User: The target is a KTSC domain-containing protein from Faithunavirus, and the binder is a nanobody. Here are both chains.
Target sequence: MNANLRAYIAHTAKAHGWAVLKTEQDPVDKARGITVVAYTRGDTRIYVSWRGPYDVVTAVWDYCGPTQRFAYGSALTKALAVQQWLVR
Starting nanobody: QVQLQESGGGLVQAGDSLRLSCAASGRTISTDTVGWFRQAPGKEREFVAASRKKTYYADSVKGRFTISRNNAKNTVYLQMNSLKPEDTAVYYCVANEGSIYSLAAGDDDENYWGQGTQVTVSS

Co-folded model of the target and the binder:
Amino acid sequence: MNANLRAYIAHTAKAHGWAVLKTEQDPVDKARGITVVAYTRGDTRIYVSWRGPYDVVTAVWDYCGPTQRFAYGSALTKALAVQQWLVR
Amino acid sequence: QVQLQESGGGLVQAGDSLRLSCAASGRTISTDTVGWFRQAPGKEREFVAASRKKTYYADSVKGRFTISRNNAKNTVYLQMNSLKPEDTAVYYCVANEGSIYSLAAGDDDENYWGQGTQVTVSS
């Protein structure tokens, strides 16, 4: 397996029935090297922003409607939270 | 390039409400993502709320706190209802020229930070 954490999370998402949602990238974010990947399954969306293949900058579980959950901590802790959300 | 000044903090009792204000100067923040972080003693700063087109809240404050802004006054607000002792913290206003995802990351270099205002909620 490649050490690319972003690719690993994308593989987990596909394996658990998540589709990639086309998401417009903020031009200021892009100038800072930040890109957002969105995963959708049913009413749930997971947004993961990346600075390169290993650095999770922000991770958000966004339920369709008013409910949102943010992951906190180190990049690794946030990536682990995303893994847990994707395999549910 | 932008200076943020919080106000409205203070000492209140559990169940009370407070409204924090954050006045921006130096440039307009009408197109920025704006928000609030807080830091309790001995803990890391945590995301509280943010606004651009949509509003975002941490789970711990959802339903109790409301972020808003008045672009004509270049000012951001946080209405805090049903306050709990766990809400005791220094509250920081933030602005970010990028997205909510950039703001919520909480980086010192990419966010513009206010100096903070103390909120203390006694039991």
What part of the target does the nanobody face?

Expert: A mixed surface. Target D26, D29, R32 and R51 supply charge; V36, Y47, V57 and V60 form a greasy strand face; F70 and Y72 add aromatic rings from a loop. The nanobody covers it mainly with its long third loop, CDR3, helped by CDR2 and framework F47. Residues are numbered sequentially along each chain. Everything here is computed: the structures are models, and each verdict rests on a prediction model's score for the interface, not on an assay. A mutant replaces the reference only if it is predicted to be better.

User: Take R52G in CDR2 with E110S late in CDR3. What happens?

Expert: The pair is predicted to be tolerated, with essentially no change, so the reference stays. R52 forms a salt bridge with target D26, and G52 makes no steady contact. E110 forms one with target R51 and lies against R32; S110 keeps only the R32 contact. Perhaps neither charge pair matters much in this starting pose.

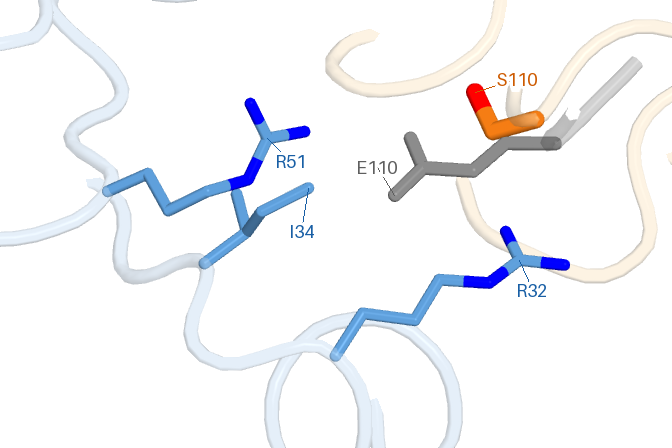
Close-up of E110S near target R32, I34 and R51, with the old side chain gray, the new one orange and the target's residues blue. Here and below, any dashes link polar atoms that lie close in one sampled model; only those that persist from model to model count as bonds in the text.

User: Next, S102L and A105V, both in CDR3?

Expert: This mutant is predicted to improve binding by a large margin and becomes the reference. S102 only grazes target D29, R32 and I34, whereas L102 packs against D29 and I34. Residue 105 moves from V57 to the rings of F70 and Y72 as the whole pose shifts. Binder F37 now meets F70, and F47 trades F70 for Y63 and C64, while K54 loses its salt bridge with D62. A likely factor is more greasy contact, but the two edits aren't separated.

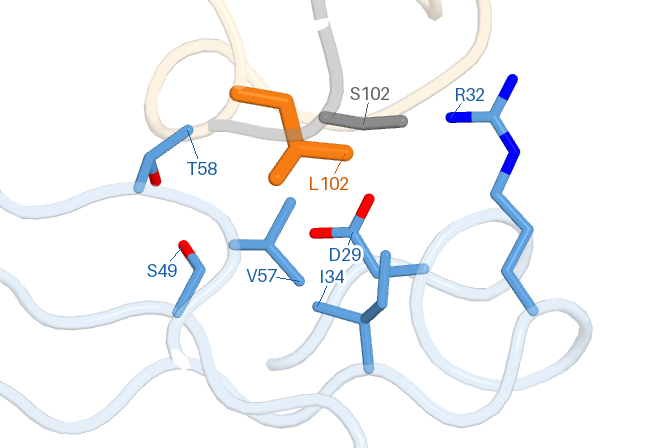
Close-up of S102L with target D29, R32, I34, S49, V57 and T58.

User: From that reference, L103R with A104G?

Expert: The predicted effect is strongly negative, and the reference stays. L103 has a backbone H-bond to target Y63, and A104 packs on T58. With R103 and G104, the model no longer settles on a placement. Arginine brings length and charge while glycine removes a small contact and adds flexibility; either could disturb the loop.

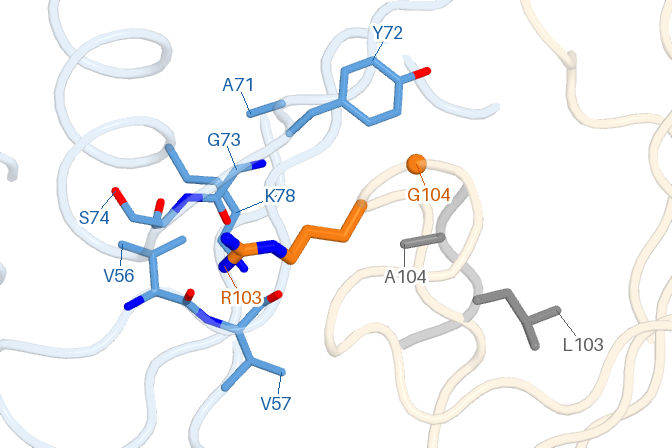
Close-up of L103R and A104G, laid onto the earlier design's pose, with target V56, V57, A71, Y72, G73, S74 and K78.

User: And S99Y plus L102I?

Expert: A large predicted loss; neither edit is kept. S99 sits tightly against target D26 and H-bonds to D29 through both backbone and side chain. L102 packs on D29 and I34. The mutant has no reliable pose. Tyrosine is probably too bulky for serine's spot, though the contacts don't say how much the subtler L102I contributes.

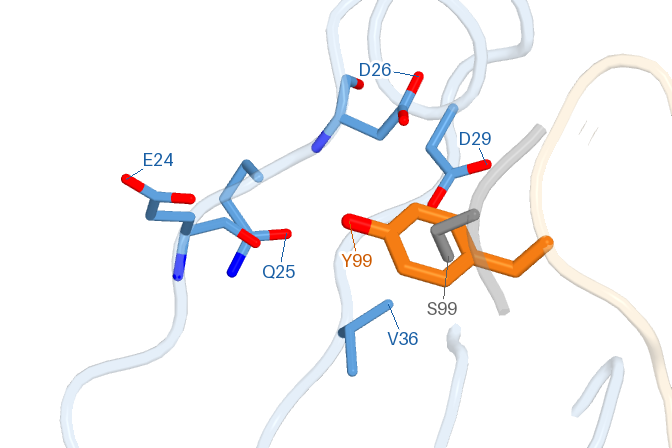
Close-up of S99Y, laid onto the earlier design's pose, with target E24, Q25, D26, D29 and V36.

User: What about I100M, with V105A returning position 105 to its starting residue?

Expert: It is predicted to be advantageous, a plain gain, and both edits carry forward. M100 keeps what I100 has, a backbone H-bond to target Y63 and packing on its ring. A105 still touches F70 and Y72. Nearby, Y101 gains backbone H-bonds to S49 and Y63, while F47 drops C64. Possibly the changed side chains let the loop settle closer, but the gain belongs to the pair.

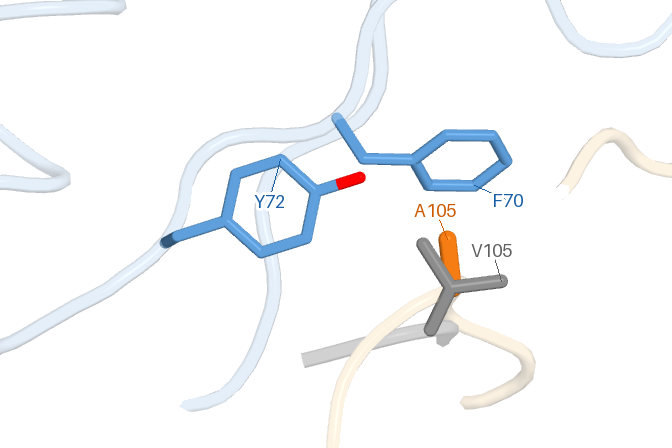
Close-up of V105A with target F70 and Y72.

User: Now D59F in CDR2 and G98H in CDR3?

Expert: Binding is predicted to be badly impaired, so the reference holds. F59 keeps D59's backbone pairing with target C64 and still packs on G65, adding P66. H98 packs on R32 and I34, where G98 merely skims D26, V28 and D29. Yet Y101 loses its backbone H-bonds to S49 and Y63, and L103 loses its own to Y63. New contacts seem not to repay a displaced loop.

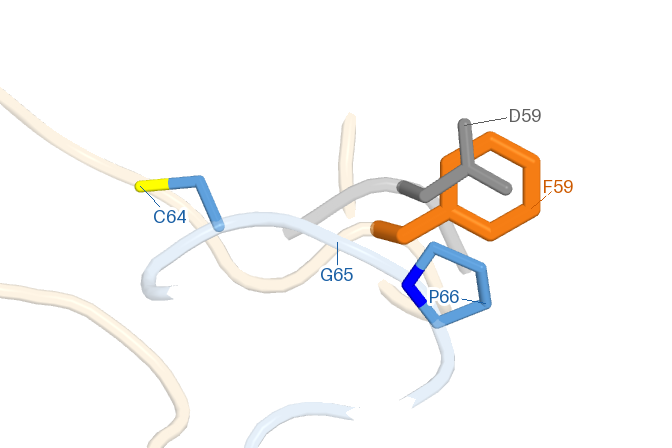
Close-up of D59F with target C64, G65 and P66.

User: M100F together with E110I?

Expert: Strongly damaging, by prediction, and not adopted. M100 packs on target Y63, and E110 now has salt bridges with both R32 and R51 while resting on I34. The mutant yields no trustworthy pose. Isoleucine can't offer the negative charge those arginines meet, a plausible cause, although M100F may share the blame.

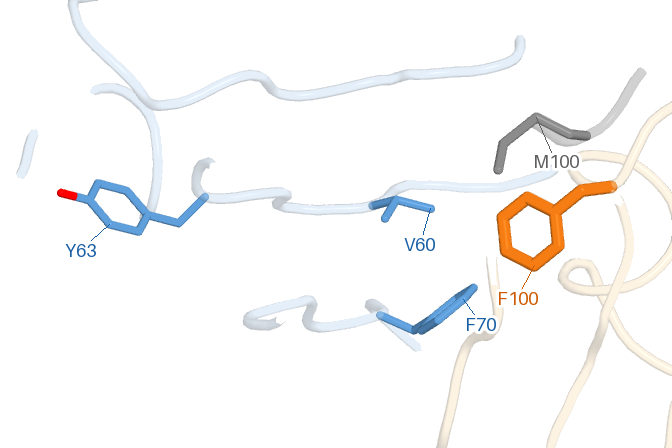
Close-up of M100F with target V60, Y63 and F70.

User: R52F and E97Y?

Expert: Another large predicted loss, leaving the reference alone. R52 pairs with target D26, and E97 pairs with and packs on R32. Both replacements are uncharged, so both salt bridges become impossible, and the model can't place the mutant with confidence. That is the simplest reading, but the pair doesn't show which loss counts more.

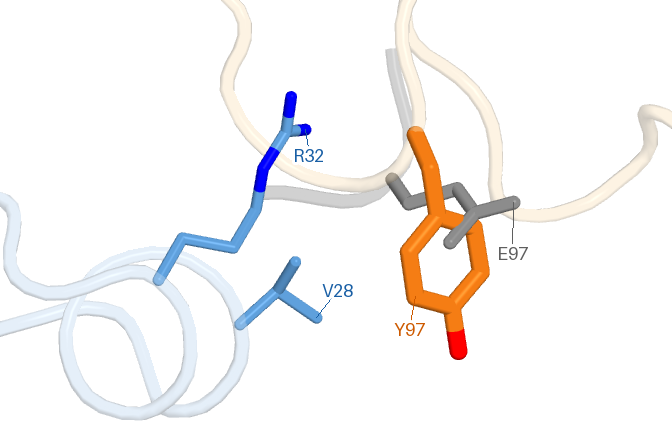
Close-up of E97Y with target V28 and R32.

User: Two neighboring alanines next: A104Y and A105M?

Expert: The mutant is predicted to be far worse and is dropped. A104 packs on target T58, and A105 on F70 and Y72. No dependable pose emerges with the larger pair. Both alanines already lie against the target, so the added bulk may simply lack room.

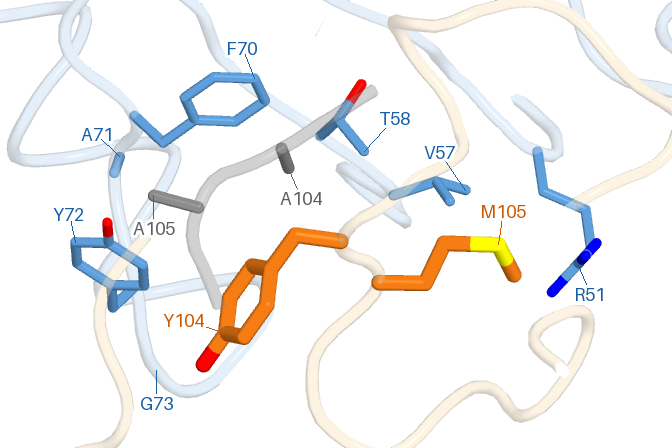
Close-up of A104Y and A105M with target R51, V57, T58, F70, A71, Y72 and G73.

User: G98N with L102Y?

Expert: Predicted binding falls sharply, and the reference is unchanged. G98 passes close to target D26, V28 and D29 without firm contact; L102 now packs on I34. The mutant's placement is uncertain. Asparagine adds a side chain where there was none, and tyrosine puts a larger, more polar one beside I34, so crowding is a reasonable guess.

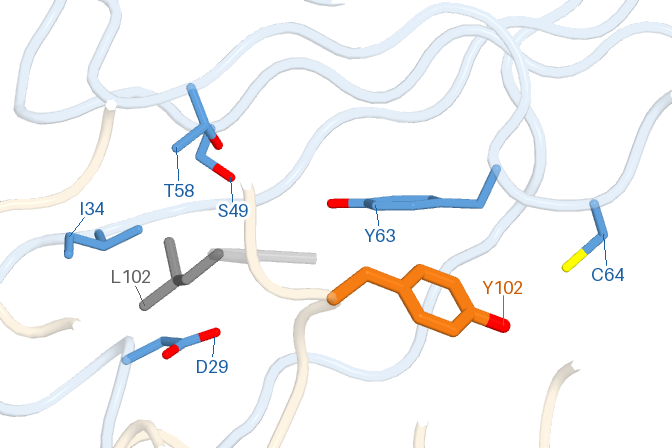
Close-up of L102Y, laid onto the earlier design's pose, with target D29, I34, S49, T58, Y63 and C64.

User: R52T and Y101K?

Expert: The predicted effect is heavily negative; neither edit stays. Y101 is the loop's busiest residue, packing on target T23, V36, Y47 and Y63, with backbone H-bonds to S49, T58 and Y63. R52 holds D26. The model finds no firm pose for the mutant. Lysine would bring a charge into a largely greasy, aromatic pocket, probably a poor exchange.

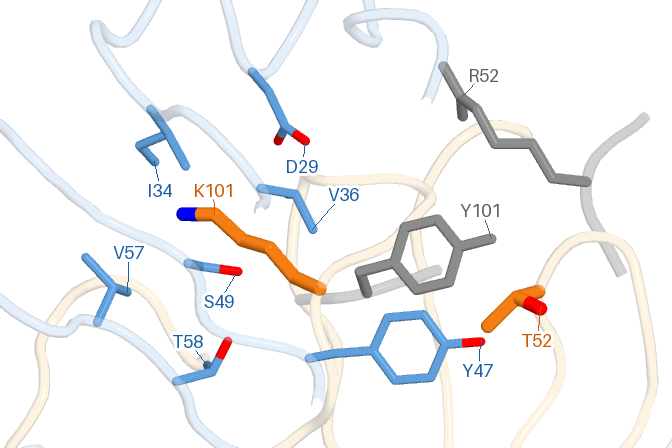
Close-up of Y101K and R52T with target D29, I34, V36, Y47, S49, V57 and T58.

User: G98D and A105F?

Expert: A large loss is predicted, so the reference remains. D98 would add negative charge near target D26 and D29, and F105 would put a big ring where A105 fits against F70 and Y72. The resulting pose is unreliable. Since uncharged N98 also sits in a losing pair, lack of space at 98 may matter as much as repulsion.

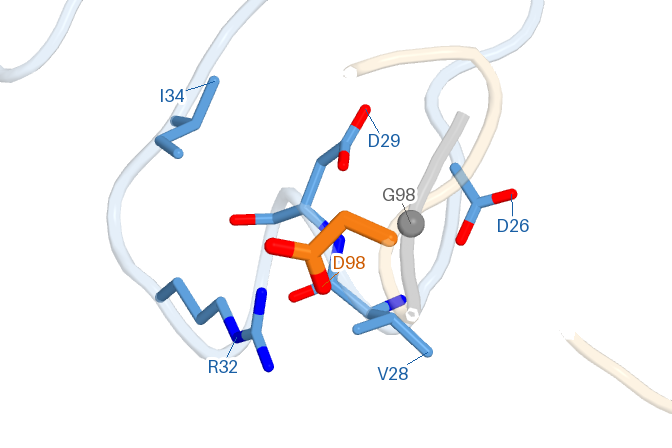
Close-up of G98D, laid onto the earlier design's pose, with target D26, V28, D29, R32 and I34.

User: M100I and L103I?

Expert: Predicted to be severely damaging, and rejected. Both residues have backbone H-bonds to target Y63, and M100 also packs on it. The mutant can't be placed confidently. The contacts don't explain why: I100 serves in an earlier reference, so isoleucine there isn't ruled out by itself. L103I, or the combination, could be the trouble.

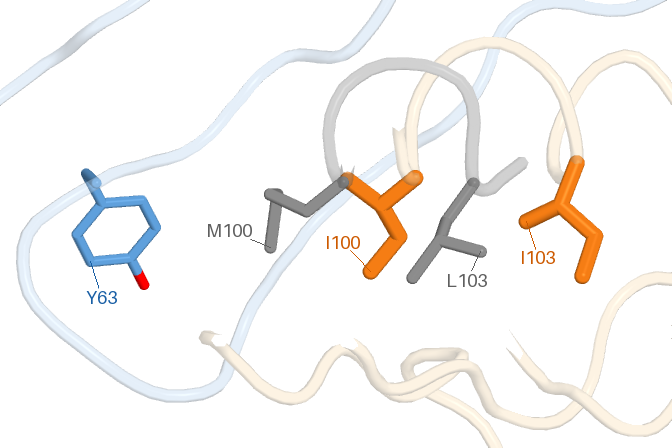
Close-up of L103I and M100I with target Y63.

User: E97W with Y101H?

Expert: The prediction is a steep decline, and the reference survives. W97 can't replace E97's salt bridge with target R32. H101 is a smaller, more polar ring than the Y101 that packs on T23, V36, Y47 and Y63. No convincing pose results. Losing charge at one site and greasy contact at the other would fit, without dividing the cost.

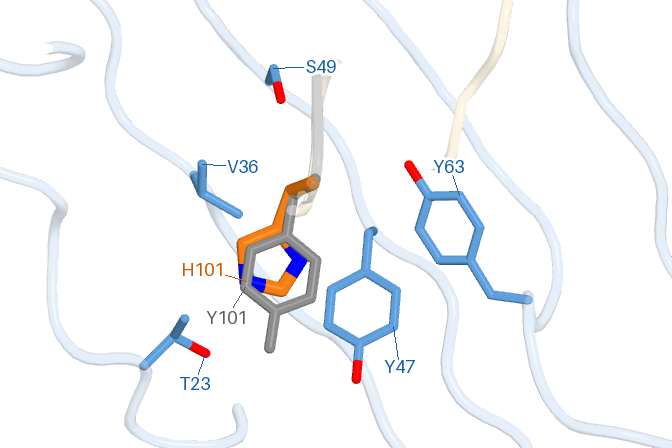
Close-up of Y101H, laid onto the earlier design's pose, with target T23, V36, Y47, S49 and Y63.

User: A58S in CDR2 and G98K?

Expert: Predicted to do serious harm, so neither is carried on. A58 only skirts target Y63, C64 and Q68, and serine is a small change. K98 is positive beside D26 and D29, which sounds favorable, yet the modelled pose is lost. Bulk at 98 may outweigh the charge match.

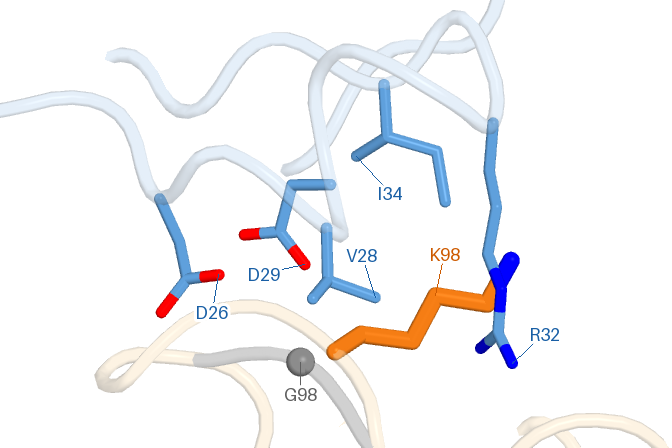
Close-up of G98K, laid onto the earlier design's pose, with target D26, V28, D29, R32 and I34.

User: G98R, again with L102Y?

Expert: Once more the predicted loss is large, and the reference stands. Arginine, like lysine, could attract target D26 and D29, but the model has no settled pose to show it doing so. L102's packing on I34 is in doubt too. Too much side chain at 98 remains the likelier reading, with L102Y as a possible partner in the loss.

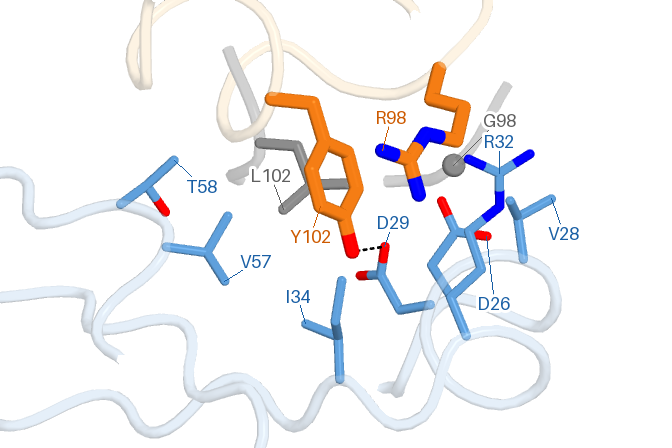
Close-up of L102Y and G98R with target D26, V28, D29, R32, I34, V57 and T58.

User: Y101I and A105S?

Expert: Greatly impaired, according to the prediction, and not kept. Here a pose does appear. I101 still packs on target V36 and Y47, and reaches V60, but loses T23, Y63 and all three backbone H-bonds. S105 leaves F70 and Y72 and ends up only near K78. M100 and L103 lose their backbone H-bonds to Y63. Greasiness alone apparently doesn't replace tyrosine's larger ring.

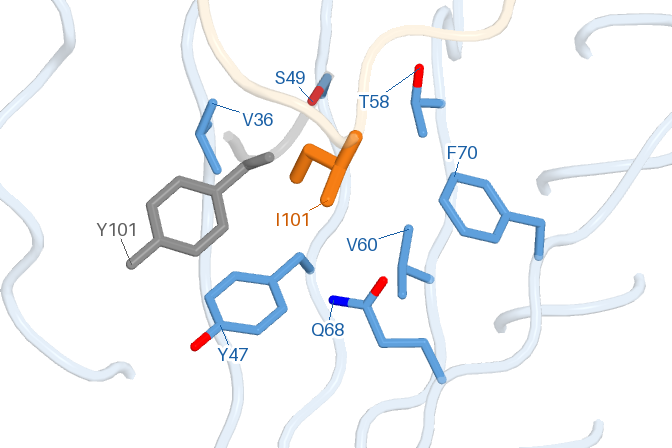
Close-up of Y101I with target V36, Y47, S49, T58, V60, Q68 and F70.

User: And M100I with D109G?

Expert: This mutant is predicted to be much worse, so it isn't adopted. I100 loses target Y63 entirely as the pose shifts, and F47 gives up Y63 and its backbone H-bond to Q68 for F70. D109 has no steady contact to lose; G109 just nears R32. Glycine's flexibility might unsettle the loop, but that remains a guess.

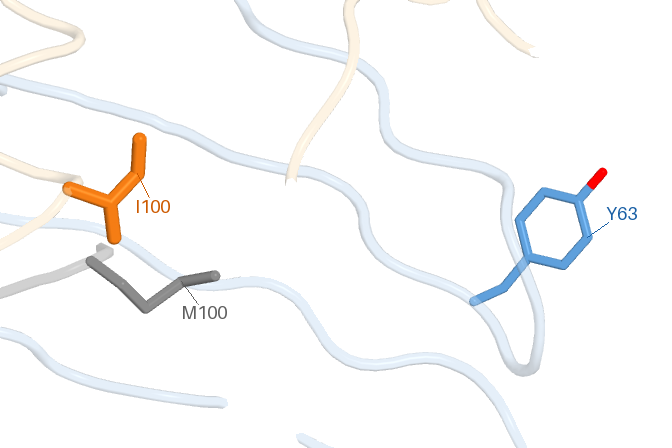
Close-up of M100I with target Y63.

User: Which design is the overall best?

Expert: The reference set by I100M and V105A. Because position 105 returns to alanine, it differs from the start only at I100M and S102L. It is predicted to be far better than the start, with moderate confidence in the modelled interface.
Final sequence: QVQLQESGGGLVQAGDSLRLSCAASGRTISTDTVGWFRQAPGKEREFVAASRKKTYYADSVKGRFTISRNNAKNTVYLQMNSLKPEDTAVYYCVANEGSMYLLAAGDDDENYWGQGTQVTVSS

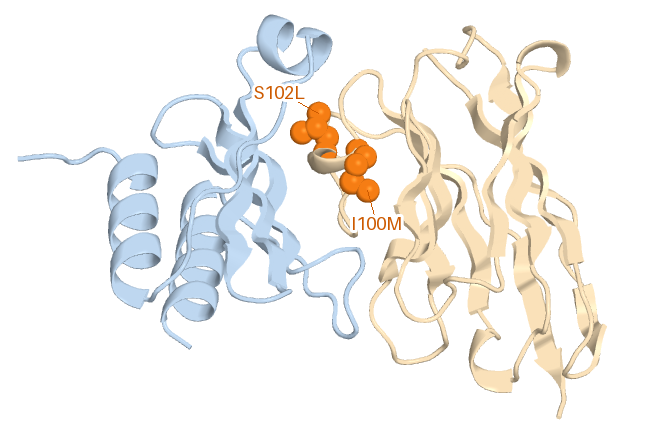
The whole final complex, with the target pale blue, the binder pale orange and the side chains that differ from the start shown as orange spheres.

User: What does this target want from a binder?

Expert: The predictions favor a closely fitted CDR3. At its center, 101 wants tyrosine's broad ring against target V36, Y47 and Y63; K, H and I all appear in losing pairs. Leucine at 102 suits I34, and methionine at 100 suits Y63. Small residues seem best at 104 and 105, beside T58 and the F70 and Y72 rings, though 105 accepts valine in one reference. Glycine at 98 and serine at 99 leave room near D26 and D29; avoid bulk there, even positively charged bulk.

Acids at 97 and 110 match R32 and R51, and R52 matches D26. These are less certain: losing R52 and E110 together costs nothing in the starting pose, while later losses there come with other edits. Indeed, every mutant here changes two residues, so these are preferences for whole combinations, not proven single-residue rules.